The target was a DUF1330 domain-containing protein from Alphaproteobacteria, possibly a single domain of it.

Target sequence: MFHMLTCFDLKPGTEIGAFRSSYSDFVKYMQSINLVEGTGPIGERQSDTAMDTDGERDHSFFVIMSFKDRAQVDEAVALLYAHDGPSEVAHKAVYWKVENPVFICWQDLD

Starting nanobody (VHH), numbered sequentially along the chain: QVQLQESGGGLVQPGGSLRLSCAASGTIFDRYEVGWYRQAPGKERELVASIYPIGYPDYAESVEGRFTISRDNVKNTLYLQMNSLKPEDTAMYYCRDGRYKSWGQGTQVTVSS

A model of the two together, with the target as the first chain:
Amino acid sequence: MFHMLTCFDLKPGTEIGAFRSSYSDFVKYMQSINLVEGTGPIGERQSDTAMDTDGERDHSFFVIMSFKDRAQVDEAVALLYAHDGPSEVAHKAVYWKVENPVFICWQDLD
Amino acid sequence: QVQLQESGGGLVQPGGSLRLSCAASGTIFDRYEVGWYRQAPGKERELVASIYPIGYPDYAESVEGRFTISRDNVKNTLYLQMNSLKPEDTAMYYCRDGRYKSWGQGTQVTVSS
């Protein structure tokens, strides 16, 4: 499988519950058109544990989206960069709430 | 830390145009998501337009087709071109940087007949 970690903050005036709703709708739509396999839970950073060693990022929230393979993620990105249709409506509801996102991608080793 | 300063606001009649500018003290507009917010009297601050580093702009539904966000990476300046202005566009307009979470001081736009 292919995975994308999103590290993010919320724009001023946005609550995590509103983001959760929009994110769920986006993932469900993309699953319905076979462009996302699934998602993990939305997480909040725990920077006060000894295991949180990253000094570069200061994002509050994290979520992992998963895809069947690199081809599925490339198709999903191409669709979203077209900025059109129901996929854009659902996607905008998410990124309109987010600021300073960082994406880290990996593929499962055999 | 980044300092932001807006300019270009003023008084304009309905249907008129204004261009807002936001100057930054650091090189942020080609690297990070940035945007324009506005706050009308008695209302919460709302996002009007944002742009990602690769030049991907987006807009609030209420301004789409009338407003254009753009940036000049050489001058380190963010712009908001506002056309077909309406009285409901009257607000203090703020530039915001998503990386360092900086605000400018704001520039007033007043649309009145």

All structures and binding changes described here were predicted by computer, with no laboratory measurement.

Step 1 made the replacement D58T in the starting design, which served as the first baseline. Binder D58, in CDR2, had formed a salt bridge with target K92 and a hydrogen bond with Y95, packed against both and W96, and lain near the like-charged E88. Predicted binding was essentially unchanged, and the baseline was kept. Threonine still packed against Y95 and W96, although binder Y52 left target P101. Relief of repulsion from E88 may have offset the lost polar bonds.

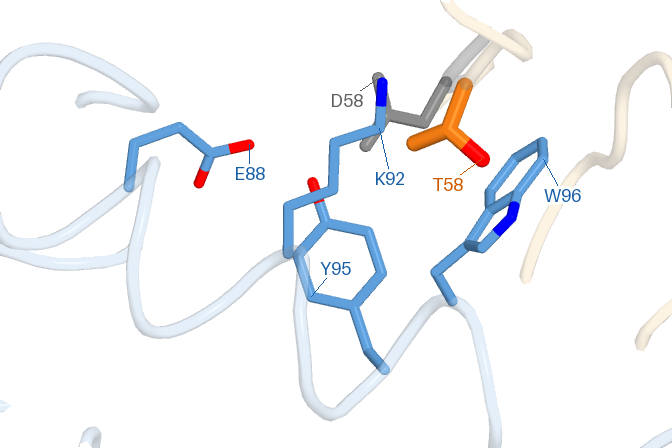
D58T beside target E88, K92, Y95 and W96, with the old side chain gray, the new one orange and target residues blue. In every panel, a dashed line is a polar contact in that particular model; the text follows the consensus of the predictions, so the two can differ.

Step 2 tested K101H in CDR3, where the lysine had rested against target D9 and formed a salt bridge with it. The modelled interaction became much weaker, and no reliable pose emerged. Histidine is shorter and mostly uncharged at neutral pH, so it probably could not maintain the pairing with aspartate.

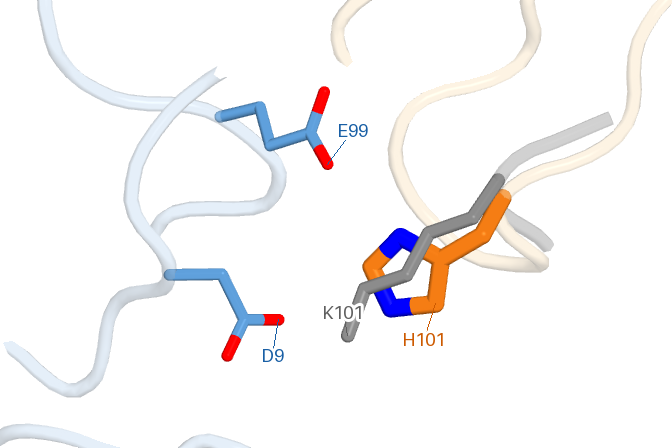
K101H with target D9 and E99.

In step 3, G98Y added an aromatic side chain to CDR3, at a glycine that had only grazed target E99 and N100. The variant was expected to be a weaker binder. Tyrosine lay against target K11 and E99, while binder E33 moved away from E99 and binder Y52 lost target P101. The added bulk may have crowded this charged patch or strained a loop that relied on glycine's flexibility.

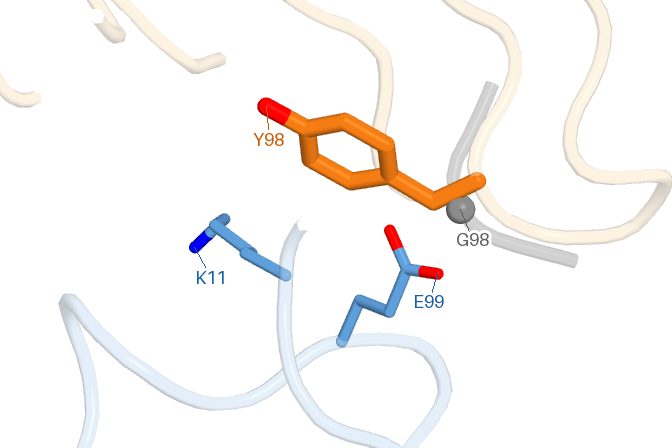
G98Y with target K11 and E99.

Step 4 introduced R96K. This CDR3 arginine had packed against target P12 and formed a salt bridge with E99. The variant scored far below the baseline in predicted binding and could not be placed with confidence. Since lysine preserves the charge, the position probably also required arginine's reach or its flat guanidinium group, which can donate several hydrogen bonds.

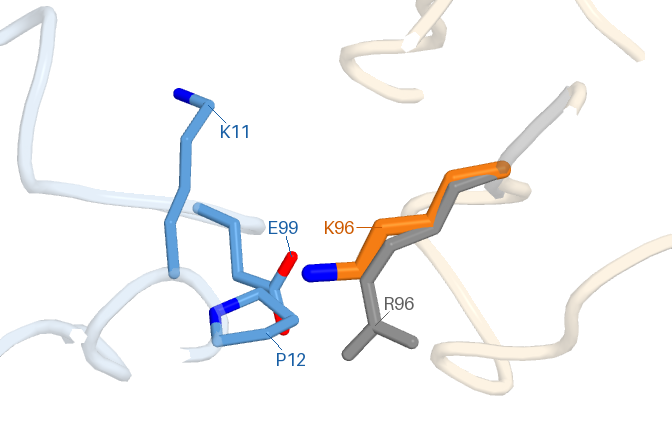
R96K laid onto the earlier design's pose, with target K11, P12 and E99.

The same arginine, spanning target P12 and E99, was replaced in step 5 by R96P. Predicted binding was again sharply reduced, with no dependable model of the complex. Proline offers neither charge nor reach, and it may also have distorted the backbone at the base of CDR3.

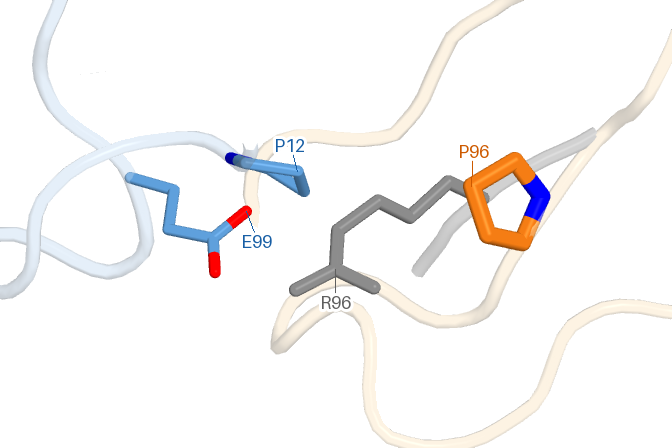
R96P superposed on the earlier pose, with target P12 and E99.

Step 6 examined R99N in CDR3. Binder R99 had formed a salt bridge with the target's own D58 and packed against target N100. The modelled interaction weakened. Asparagine made a hydrogen bond to N100, but the salt bridge disappeared, as did the contact between binder Y52 and target P101. A short, neutral amide was apparently a poor substitute for a long cation near acidic residues.

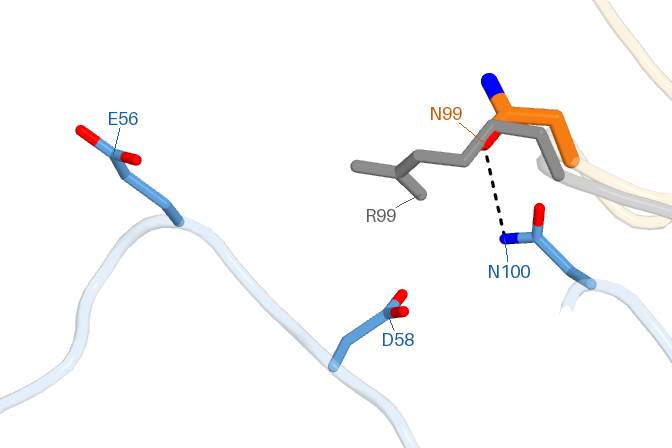
R99N with target E56, D58 and N100.

Step 7 made P57A, at a CDR2 proline with no consistent target contact. Predicted binding improved, and this variant became the baseline. Alanine made no lasting contact either, and two others were lost: binder Y52 with target P101, and binder A60 with target W96. These changes did not explain the gain, though removing proline's backbone constraint may have let its neighbors settle more favorably.

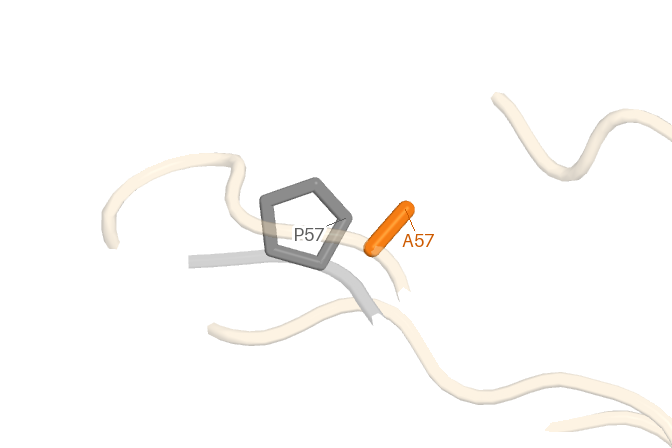
P57A, with no target residue near enough to be drawn.

In step 8, G98L placed a branched hydrophobic side chain at the glycine bordering target E99 and N100. The result was expected to be a far weaker binder, and its pose was uncertain. As with tyrosine, the likely difficulty was too little room or reduced loop flexibility.

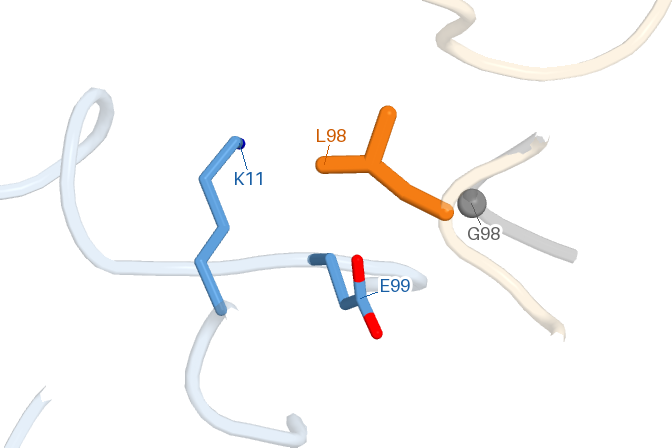
G98L overlaid on the earlier pose, with target K11 and E99.

Step 9 tested Y56V in CDR2. In the current baseline, binder Y56 packed against target H83 and hydrogen-bonded to E88 and Y95. Predicted binding was reduced. Valine preserved the H83 contact but made neither hydrogen bond, suggesting that tyrosine's value lay partly in carrying a hydroxyl out to the target helix.

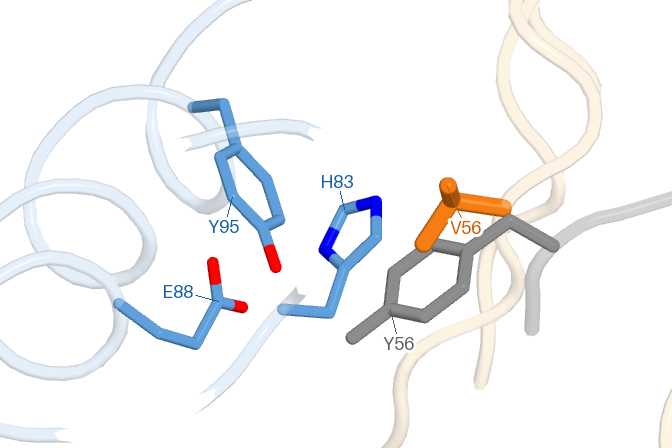
Y56V with target H83, E88 and Y95.

Step 10 combined Y56S and D58N. Binder Y56 had engaged target H83, E88 and Y95, while binder D58, still close to E88, had a salt bridge with K92 and a hydrogen bond with Y95. The pair scored below the baseline in predicted binding. Serine hardly reached H83 and made neither of tyrosine's hydrogen bonds. Asparagine kept the bond to Y95 and packed against Y95 and W96, but lost K92. Serine's short reach was a plausible cause, although the two effects could not be separated.

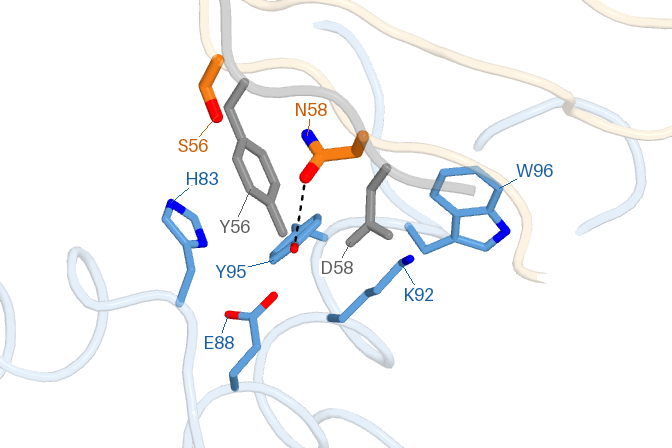
Y56S and D58N with target H83, E88, K92, Y95 and W96.

Step 11 repeated R96K, now with A57 present, at the arginine that contacted target P12 and E99. The modelled interaction was much weaker, and once more no trustworthy pose was found. The repeat supported the inference that positive charge alone was insufficient here.

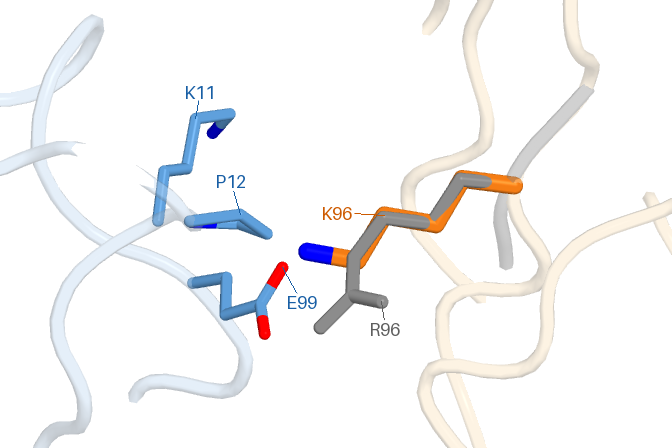
R96K mapped onto the earlier pose, with target K11, P12 and E99.

Step 12 introduced Y52F in CDR2, where the tyrosine now only brushed target K11 and Y95. The modelled interaction grew stronger, and the replacement joined P57A in the baseline. Phenylalanine packed against target Y95. Removing a hydroxyl with no hydrogen-bond partner on the target probably allowed a closer fit between the rings.

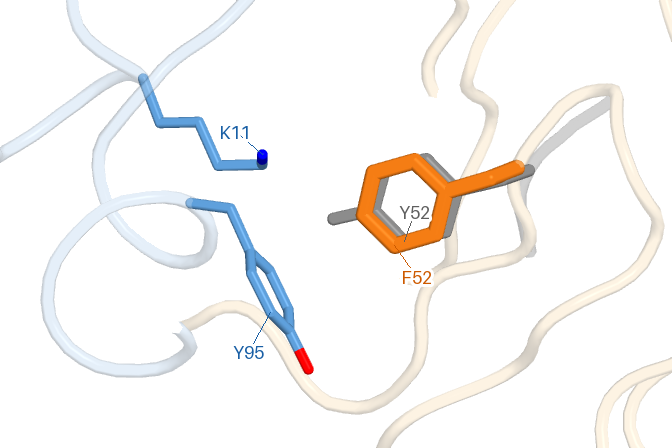
Y52F with target K11 and Y95.

Step 13 made D30S in CDR1, at an aspartate without a persistent target contact. Predicted binding stayed about level, and the replacement was not retained. Serine also stayed clear of the target, consistent with a position outside the interface.

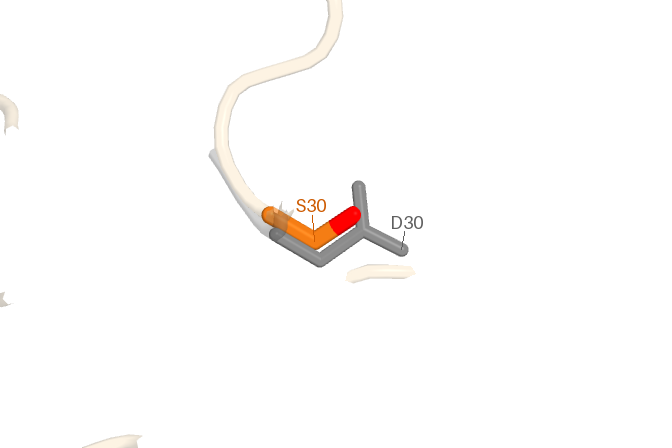
D30S, with no target residue within drawing range.

In step 14, F52N exchanged the ring lying against target Y95 for a small amide. Predicted binding fell steeply. Asparagine made no stable target contact, although binder D58 gained packing against Y95 and W96. Because tyrosine had been tolerated with little direct contact, an aromatic ring here may have supported the shape of CDR2 as well as meeting the target.

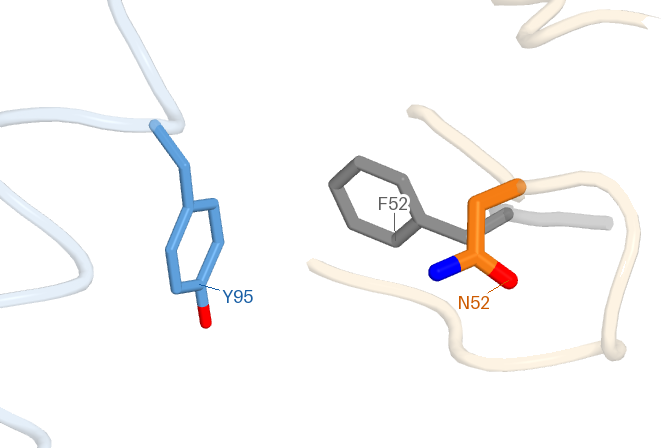
F52N with target Y95.

Step 15 paired G98N with K101N. The glycine had lightly touched target E99 and N100, and the lysine had been salt-bridged to D9. This variant was expected to bind far more weakly and yielded no convincing pose. Either replacement could have been responsible, since one added a side chain at a sensitive glycine and the other removed the charge facing D9.

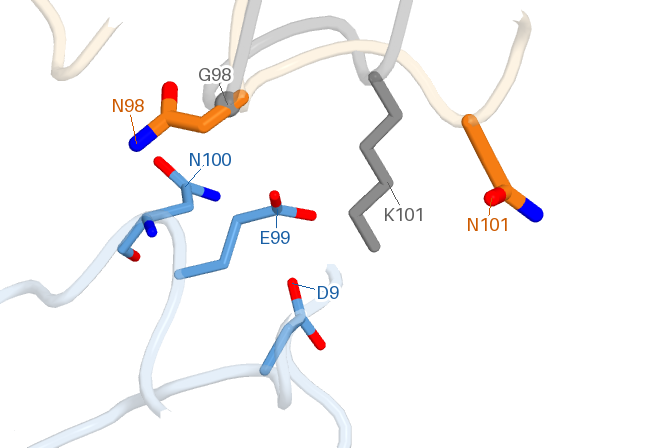
G98N and K101N laid onto the earlier pose, with target D9, E99 and N100.

Step 16 tested D58V at the binder aspartate that bonded to target K92 and Y95 and sat near E88. The modelled interaction became weaker. Valine packed against K92, Y95 and W96 but made no polar bonds. Binder F52 gained target P101, and binder E33 came up against the like-charged E99. The similarly shaped threonine had been tolerated, albeit in an earlier baseline, so the site may have preferred some polarity without strictly needing a charge.

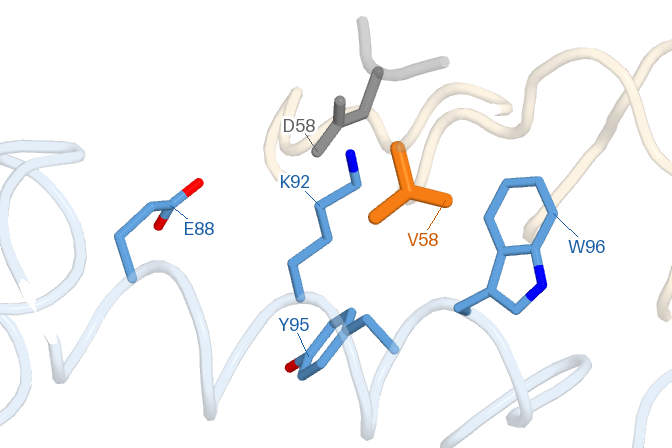
D58V with target E88, K92, Y95 and W96.

Step 17 combined I54T and Y59T in CDR2. Binder I54 had no regular target contact, and binder Y59 made a backbone hydrogen bond to target K92. The variant scored above the baseline in predicted binding, and both replacements were carried forward. T54 remained away from the target, and T59 kept the backbone bond, which did not require tyrosine's ring. The contacts did not account for the improvement, and neither replacement could be credited alone.

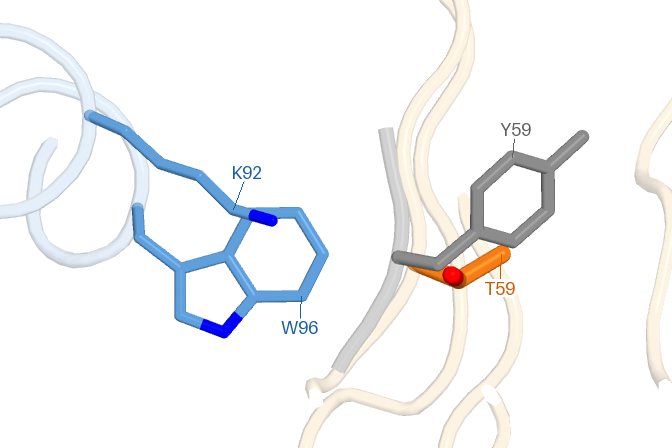
Y59T with target K92 and W96.

Step 18 made G98N and R99Y together. In this baseline, binder G98 skimmed target E99 and N100, and binder R99 only just reached N100. Predicted binding was greatly reduced. N98 packed against E99, while Y99 remained marginal at N100. Loss of glycine's compactness, loss of positive charge near acidic target residues, or both may have been responsible.

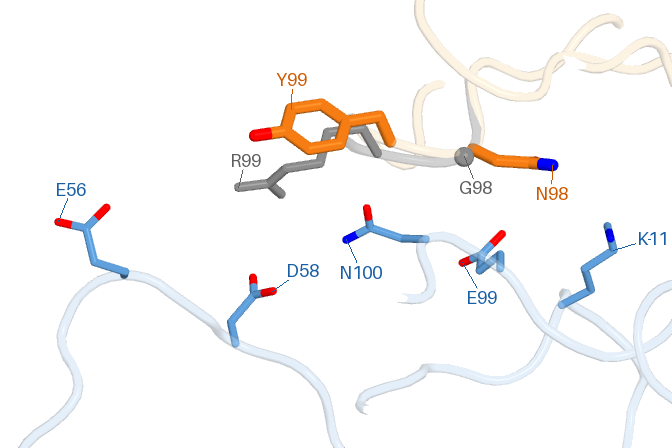
G98N and R99Y with target K11, E56, D58, E99 and N100.

The best design was the baseline established in step 17, carrying Y52F, I54T, P57A and Y59T, all in CDR2. Its interface was modelled with confidence, and it was expected to be a much stronger binder than the starting nanobody.

Final sequence: QVQLQESGGGLVQPGGSLRLSCAASGTIFDRYEVGWYRQAPGKERELVASIFPTGYADTAESVEGRFTISRDNVKNTLYLQMNSLKPEDTAMYYCRDGRYKSWGQGTQVTVSS

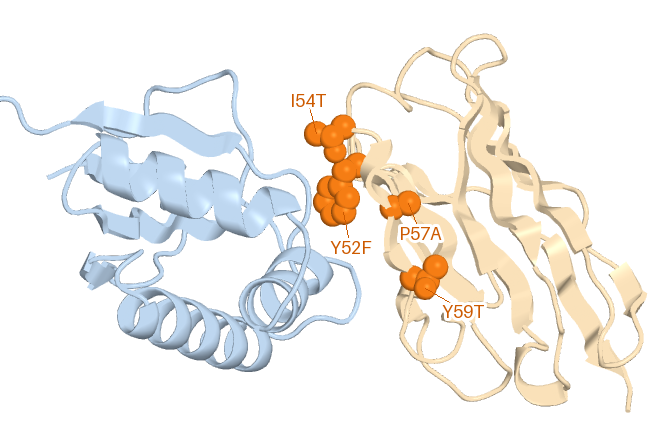
The whole final complex, with the target pale blue, the binder pale orange and side chains differing from the start as orange spheres.

Overall, the predictions favored a binder that met the target's loops with complementary charges: arginine specifically at binder position 96 for E99, and lysine at 101 for D9. Binder E33 paired with target K11, while framework Y37 and W103 covered P12 and L47 lay against K11 and W96, although these four binder positions were never varied.

Around the target helix, the models favored phenylalanine at 52 against Y95, and tyrosine at 56 to reach H83, E88 and Y95. Position 58 suited aspartate opposite K92, with threonine tolerated in the starting design, and position 59 bound K92 through its backbone. Alanine was preferred to proline at 57, and threonines at 54 and 59 were favored as a pair. The predictions argued against any side chain tried in place of G98, replacement of R96, loss of the positive charge at 99 or 101, small residues at 52 or 56, and valine at 58.